Interviewer: The target is a KH domain-containing protein from Limosilactobacillus: MTEPDTKALIKALVAPLVRQPDKIRIAESDQGKFHRFKLTVDRRDVGRIIGRQGHVVSALRTVIEGSRSRQSHQKKIRFTVHDYRH

The starting minibinder is: MSERNRRLSEALIELVEAIIRDFGDGGDISTETLEKWAESILKLLAEYFGIDDEEEYEEILKKVDEVLKKYQ

Here is the predicted structure of the unmutated complex.
Amino acid sequence: MTEPDTKALIKALVAPLVRQPDKIRIAESDQGKFHRFKLTVDRRDVGRIIGRQGHVVSALRTVIEGSRSRQSHQKKIRFTVHDYRH
Amino acid sequence: MSERNRRLSEALIELVEAIIRDFGDGGDISTETLEKWAESILKLLAEYFGIDDEEEYEEILKKVDEVLKKYQ
């Protein structure tokens, strides 16, 4: 288990927000300057993750990206959500 | 409370409020589910990221409970 387990944090934050938790996917990439996590949810759940005016995804990003700021020699986390728009 | 922990606490409260506003009417997320979610997230935050002050932990839980009561 990676320390800390960012995938577990993301899954815990997102699972109650979606109607299809079995379709949650988290792609992880550690290349470049950032440790990247890309969230994919069912197409019909994307709006629930973003929220009005982006308020939900903004709060998610703050929690997720702030979870590692204490460990200076680890790469900063970058959190994104897959947007199905066309 | 550290600056990081304060910002994380505020973000968690903002997230709970946003969820209630967006899903409250006709939504399928129950208050029980939100309560369990908040407990799980605070546990993860405490274990991994240094909320080791019992008073601080309880204060955050109180604020989450107040937000949930506001929308019942």

Designer: All structures and effects here are computed predictions, with no binding measured.

Interviewer: What does R4K+A18S+L44V do to the binder?

Designer: Arg4 rests against target Ser69, Ala18 against target His55 and Val56, and Leu44 against target Leu9. Predicted affinity decreases, so the starting design remains the running best. The mutant has no reliable placement, leaving the cause unclear.

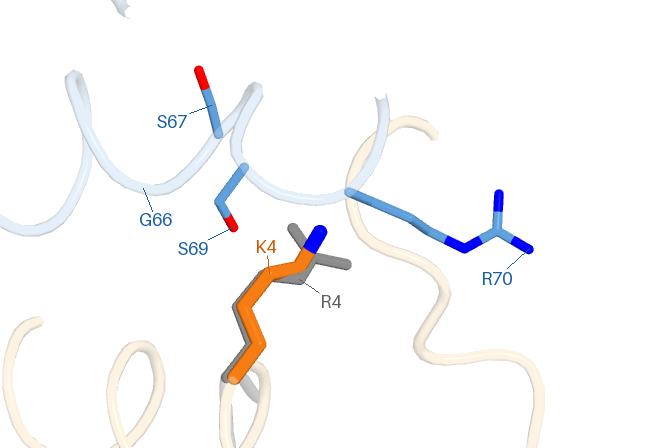
R4K overlaid on the earlier pose near target Ser69 and Arg70, with the old side chain gray, the new one orange and target residues blue. These views use one predicted model apiece and draw its polar contacts as dashes; the text goes by what most predictions agree on, which may be fewer bonds.

Interviewer: What about L44M alone, at that contact with target Leu9?

Designer: It is predicted to boost binding and becomes the running best. Met44 touches target Ala8, Leu9 and Ala12, and binder Arg4 gains a hydrogen bond to the target's Arg68 backbone. The longer, flexible methionine probably covers more of this nonpolar helix face.

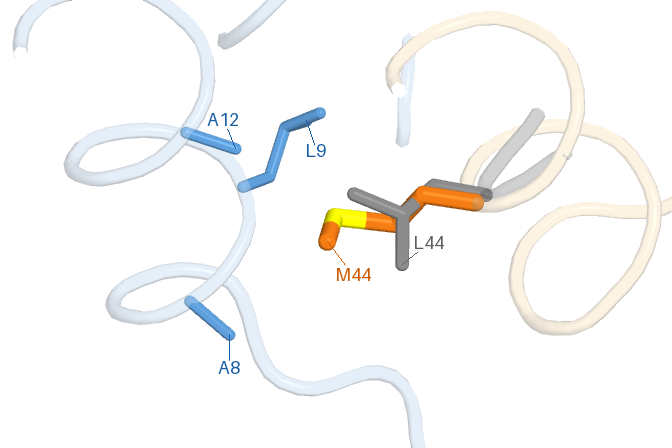
L44M beside target Ala8, Leu9 and Ala12.

Interviewer: How does S2E+R4W+D22H fare?

Designer: Ser2 hydrogen-bonds to target Arg70, Arg4 to the target backbone at Gly66 and Arg68, and Asp22 to that at Arg52. Predicted affinity is far lower, and the mutant is dropped. Its pose is uncertain, but disturbing polar contacts at both ends of the binder's first helix may be costly.

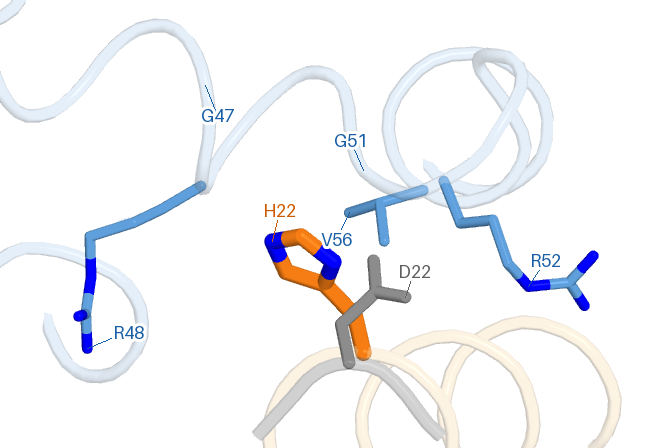
D22H beside target Gly51, Arg52 and Val56.

Interviewer: And W37L, in the second helix?

Designer: Trp37 lies against target Leu13 and Pro16 and hydrogen-bonds to the target backbone at Ala12 and Leu13. The change is predicted to destabilize the complex greatly, so tryptophan stays. No dependable pose emerges, though leucine's smaller surface and lack of a side-chain donor are plausible causes.

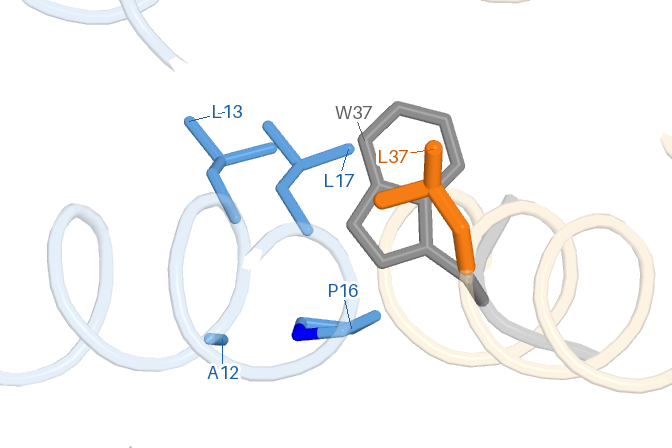
W37L beside target Ala12, Leu13 and Pro16.

Interviewer: What happens with L15S+A18L+M44F?

Designer: Leu15 meets target Ala59 and Leu60, Ala18 meets target Val56, and Met44 covers target Ala8, Leu9 and Ala12. The predicted effect is strongly negative, and nothing carries forward. Serine may give up nonpolar contact while the bulkier residues crowd the interface, but without a trustworthy structure that is conjecture.

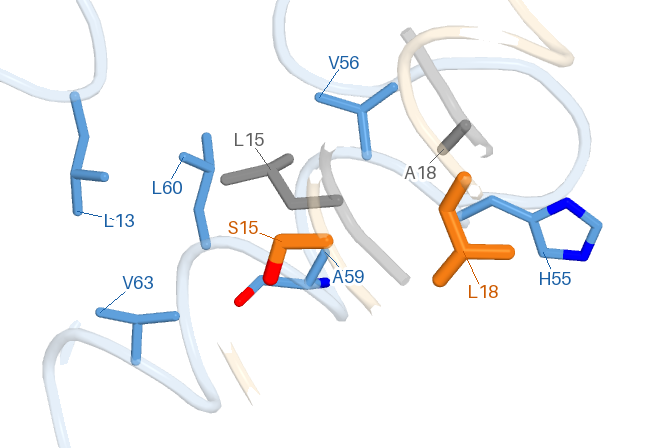
L15S+A18L beside target Val56, Ala59 and Leu60.

Interviewer: What does the loop change I29M do?

Designer: Ile29 touches target Leu17. Predicted affinity is about the same, so the running best stands. Met29 touches target Pro16 instead, apparently trading one nonpolar contact for another, and binder Arg4 loses its bond to target Arg68.

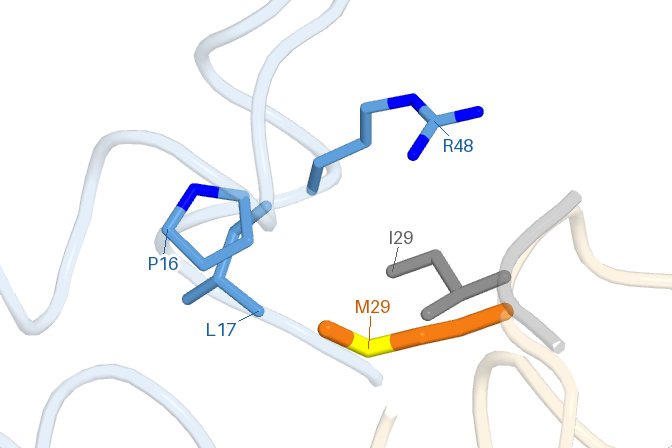
I29M beside target Pro16 and Leu17.

Interviewer: How about R4P+F23N+L45E?

Designer: Arg4 bonds to the target backbone at Gly66 and Arg68, Phe23 leans on target Leu17 and Arg48, and Leu45 on target Leu9. This set is predicted to diminish binding and is discarded. The binder's position is unresolved. Proline could distort its first helix, and the polar replacements probably suit the target's leucines poorly.

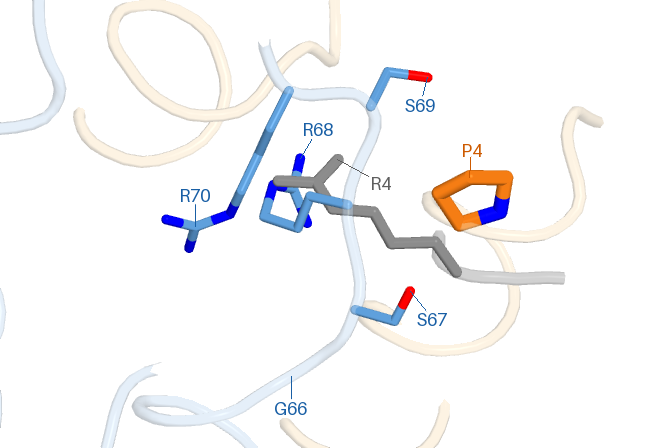
R4P beside target Gly66, Arg68 and Arg70.

Interviewer: What comes of removing a hydroxyl with Y48F?

Designer: Tyr48 only grazes target Pro4 and Asp5. The predicted effect is roughly neutral, and tyrosine stays. Phe48 just brushes target Thr2 and Pro4, suggesting that the hydroxyl adds little and neither ring sits snugly.

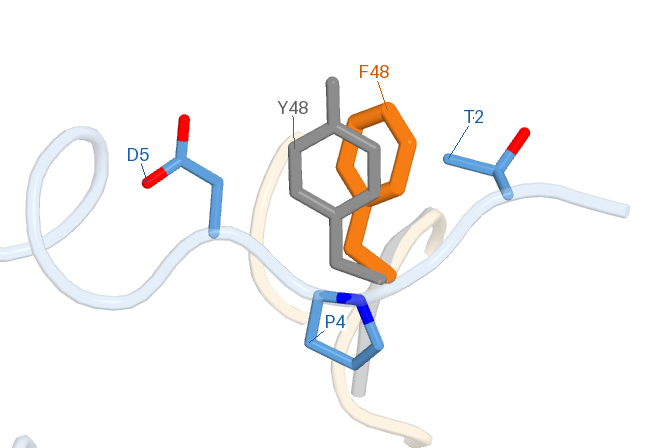
Y48F beside target Thr2, Pro4 and Asp5.

Interviewer: And E14Q+F23N+I41V?

Designer: Glu14 hardly reaches target Ala59, Phe23 contacts target Leu17 and Arg48, and Ile41 sits on target Ala12 and Leu13. Predicted affinity is lower, so the running best holds. The pose is too uncertain to read. Both mutants containing F23N lose ground, hinting that the ring matters, though neither isolates it.

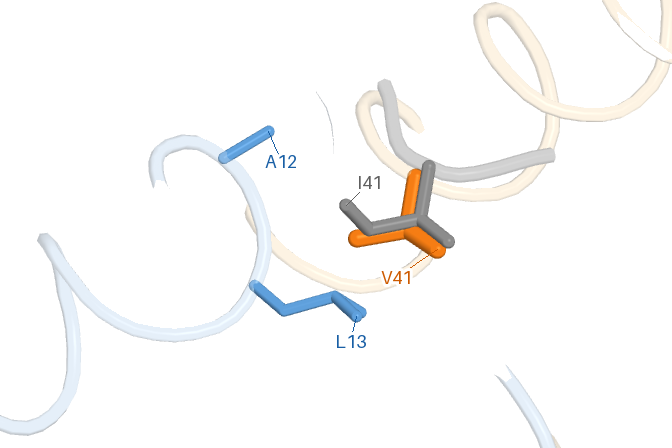
I41V beside target Ala12 and Leu13.

Interviewer: Where does A11I+A18T+L45W lead?

Designer: The old residues touch target Thr62, Val56 and Leu9, respectively. Predicted affinity decreases sharply, and the changes are set aside. No convincing arrangement appears. All three side chains grow, so crowding is possible, and the beta-branched isoleucine and threonine also favor helices less than alanine does.

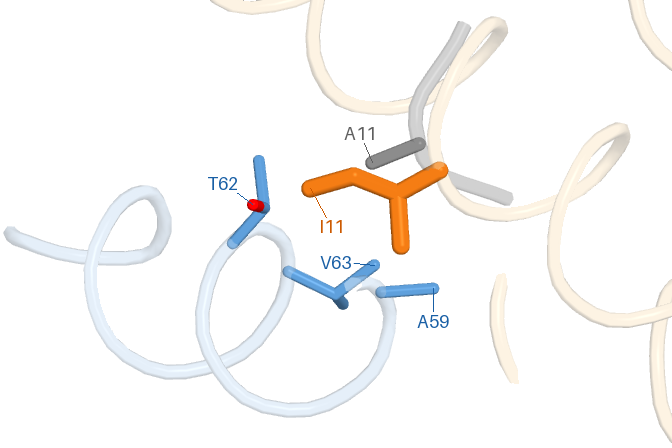
A11I overlaid on the earlier pose near target Ala59, Thr62 and Val63.

Interviewer: What about E14K+Y48M+F49Q?

Designer: Glu14 skims target Ala59, and Tyr48 skims target Pro4 and Asp5, while Phe49 rests on target Pro4, Leu9 and Ser67. Together the changes are predicted to stabilize the complex, and all three join the running best.

Met48 settles against target Pro4 and Leu9, Gln49 touches target Ser67 and bonds to the target's Gly66 backbone, and Lys14 still only skims Ala59. Binder Glu47 gains contact with target Pro4, while binder Arg4, Leu8 and Ile29 lose links to target Arg68, Gly66 and Leu17, respectively. Methionine may take over the nonpolar patch as glutamine adds a polar anchor, but the credit cannot be divided.

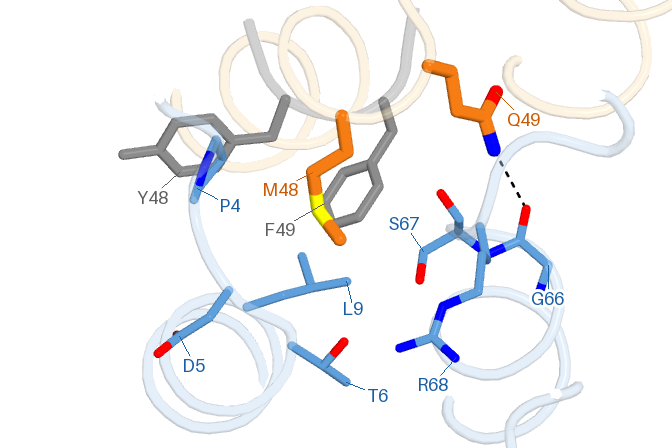
Y48M+F49Q beside target Pro4, Leu9, Gly66 and Ser67.

Interviewer: How does I19D+R21Q+E47G compare?

Designer: Ile19 contacts target Leu17, Arg21 hydrogen-bonds to target His55, and Glu47 touches target Pro4. Predicted affinity is much lower, so none is kept. Asp19 shifts to target Pro16, while Gln21 and Gly47 make no lasting contact. Despite some gains elsewhere, binder Ala18 leaves target His55 and Val56, and binder Asp22 loses its bond to target Arg52. A charge beside the nonpolar patch, together with the missing histidine bond, may loosen this end of the helix.

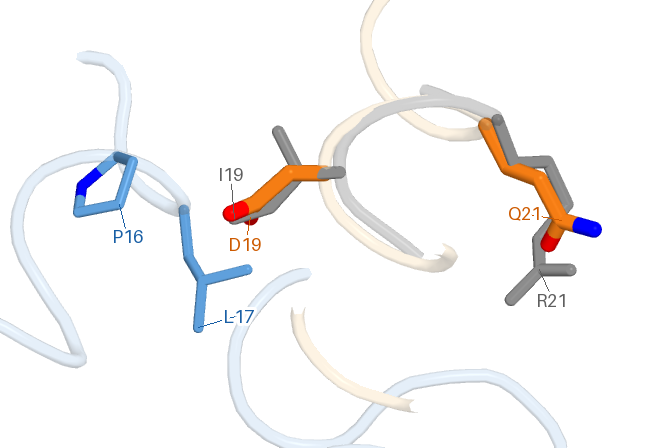
I19D+R21Q near target Pro16 and Leu17, with the old binder overlaid on the new pose.

Interviewer: What does D28N do?

Designer: Asp28, in the binder's loop, forms a salt bridge with target Arg48. Predicted affinity is essentially unchanged, and aspartate stays. Asn28 only brushes target Arg19 and Arg48, while binder Leu8 regains target Gly66 and binder Trp37 bonds to the target's Leu13 backbone. The bridge seems dispensable, or those gains offset its loss.

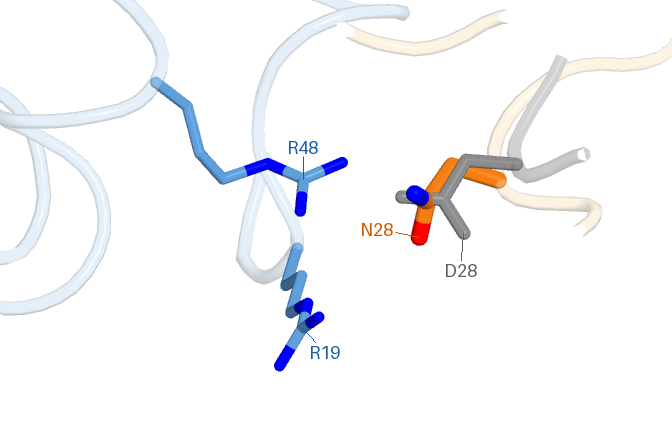
D28N beside target Arg19 and Arg48.

Interviewer: And A11R, in the first helix?

Designer: Ala11 touches target Thr62. Predicted affinity increases greatly, making this the running best. Arg11 keeps that contact and hydrogen-bonds to the target's Gly66 backbone. Binder Asp22 gains a salt bridge with target Arg52 and binder Trp37 a bond to target Leu13, though binder Gln49 stops resting on target Ser67. Arginine's flexible stem probably lies along the target helix and delivers its tip to a free carbonyl, which the earlier isoleucine could not do.

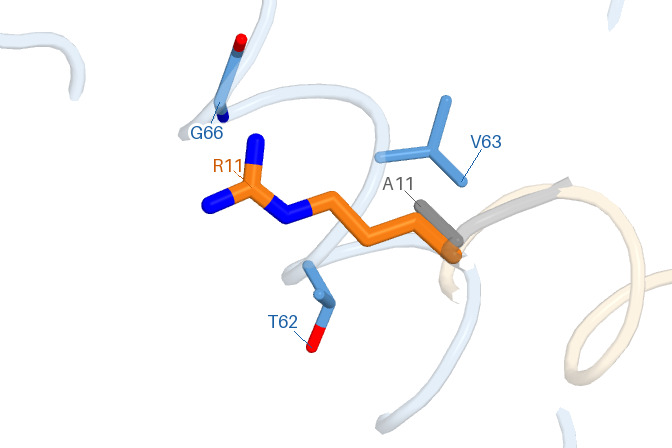
A11R beside target Thr62, Val63 and Gly66.

Interviewer: What is the effect of M48N?

Designer: Met48 spans target Pro4, Leu9 and Ser67. The change is predicted to diminish binding severely, so methionine remains. Asn48 retains only Pro4 of those partners, and is probably too short and polar for the patch.

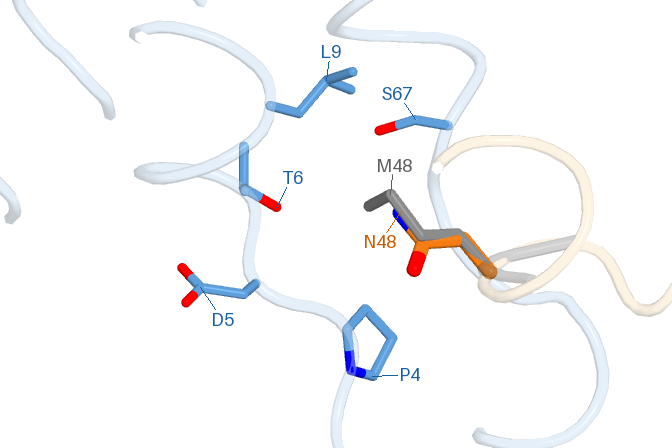
M48N beside target Pro4, Leu9 and Ser67.

Interviewer: How does I29M+W37Y+L61K turn out?

Designer: Ile29 touches target Leu17, and Trp37 covers target Leu13 and Pro16 while bonding to the Ala12 and Leu13 backbone. Leu61, in the binder's third helix, has no persistent target partner. Predicted affinity is higher, and all three carry forward.

Met29 moves to target Pro16. Tyr37 keeps the ring contacts and the bond to target Leu13. Binder Arg11 now also lies against target Val63 and Gly66, and binder Lys14 bonds to target Ser58. Unlike leucine, tyrosine offers both a ring and a donor, which may be why it fits. I29M alone is neutral in an earlier background, and the source of this gain remains uncertain.

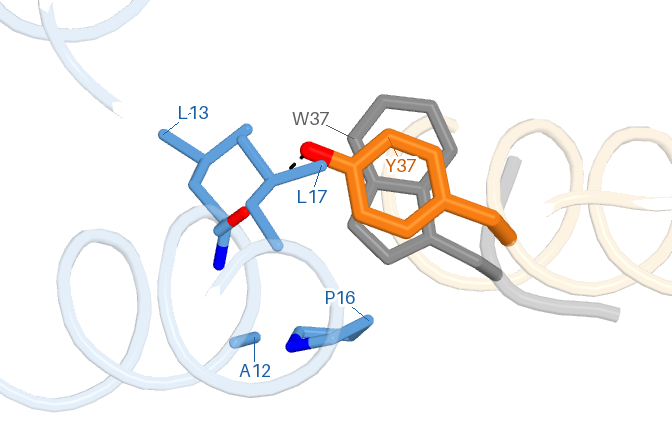
W37Y beside target Ala12, Leu13 and Pro16.

Interviewer: What happens with R7G?

Designer: Arg7 lies against target Arg70, despite their like charges. The predicted effect is negative, so arginine stays. Gly7 has no stable target contact. Lost contact and glycine's weak helix preference may outweigh any relief from repulsion.

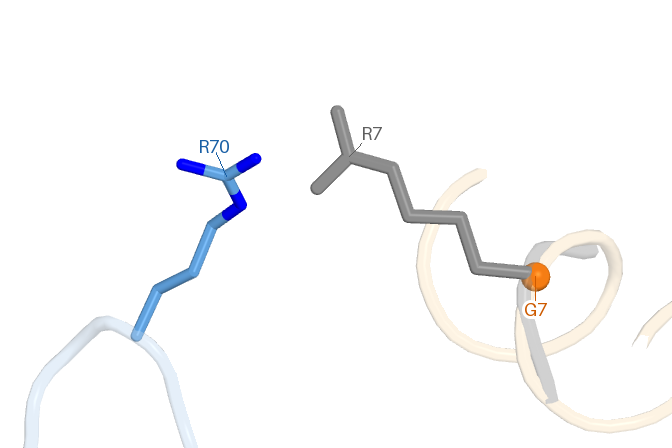
R7G beside target Arg70.

Interviewer: Which design is best overall?

Designer: The one carrying A11R+E14K+I29M+W37Y+L44M+Y48M+F49Q+L61K. Its predicted affinity is far higher than the starting design's, and its interface is modelled with confidence.

Its sequence is: MSERNRRLSERLIKLVEAIIRDFGDGGDMSTETLEKYAESILKMLAEMQGIDDEEEYEEIKKKVDEVLKKYQ

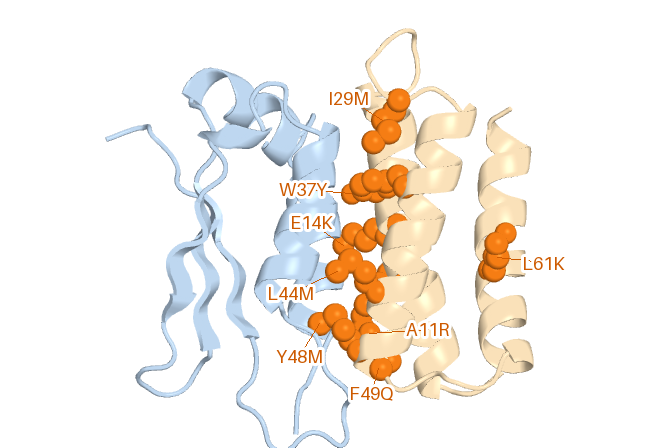
The final complex, with the target pale blue, the binder pale orange and side chains that differ from the start as orange spheres.

Interviewer: What does this target want from a binder?

Designer: The predictions favor a nonpolar core edged by hydrogen bonds to the target's backbone. On the binder's second helix, they favor flexible methionines at 44 and 48 around target Leu9, and an aromatic donor at 37 beside target Leu13 and Pro16. On the first helix, they favor arginine at 11, reaching target Gly66. Single changes support each of these positions.

With evidence only from combined changes, they also favor nonpolar binder residues at 15, 19, 23, 41 and 45, a small one at 18, and hydrogen bonds from binder Lys14, Arg21, Asp22 and Gln49.

They disfavor short polar side chains in the core, leucine at 37 and glycine at 7. Charge alone is a poor guide in these predictions: the binder's Asp28 salt bridge can go with little effect, while its Arg7 is preferred to glycine even beside another arginine.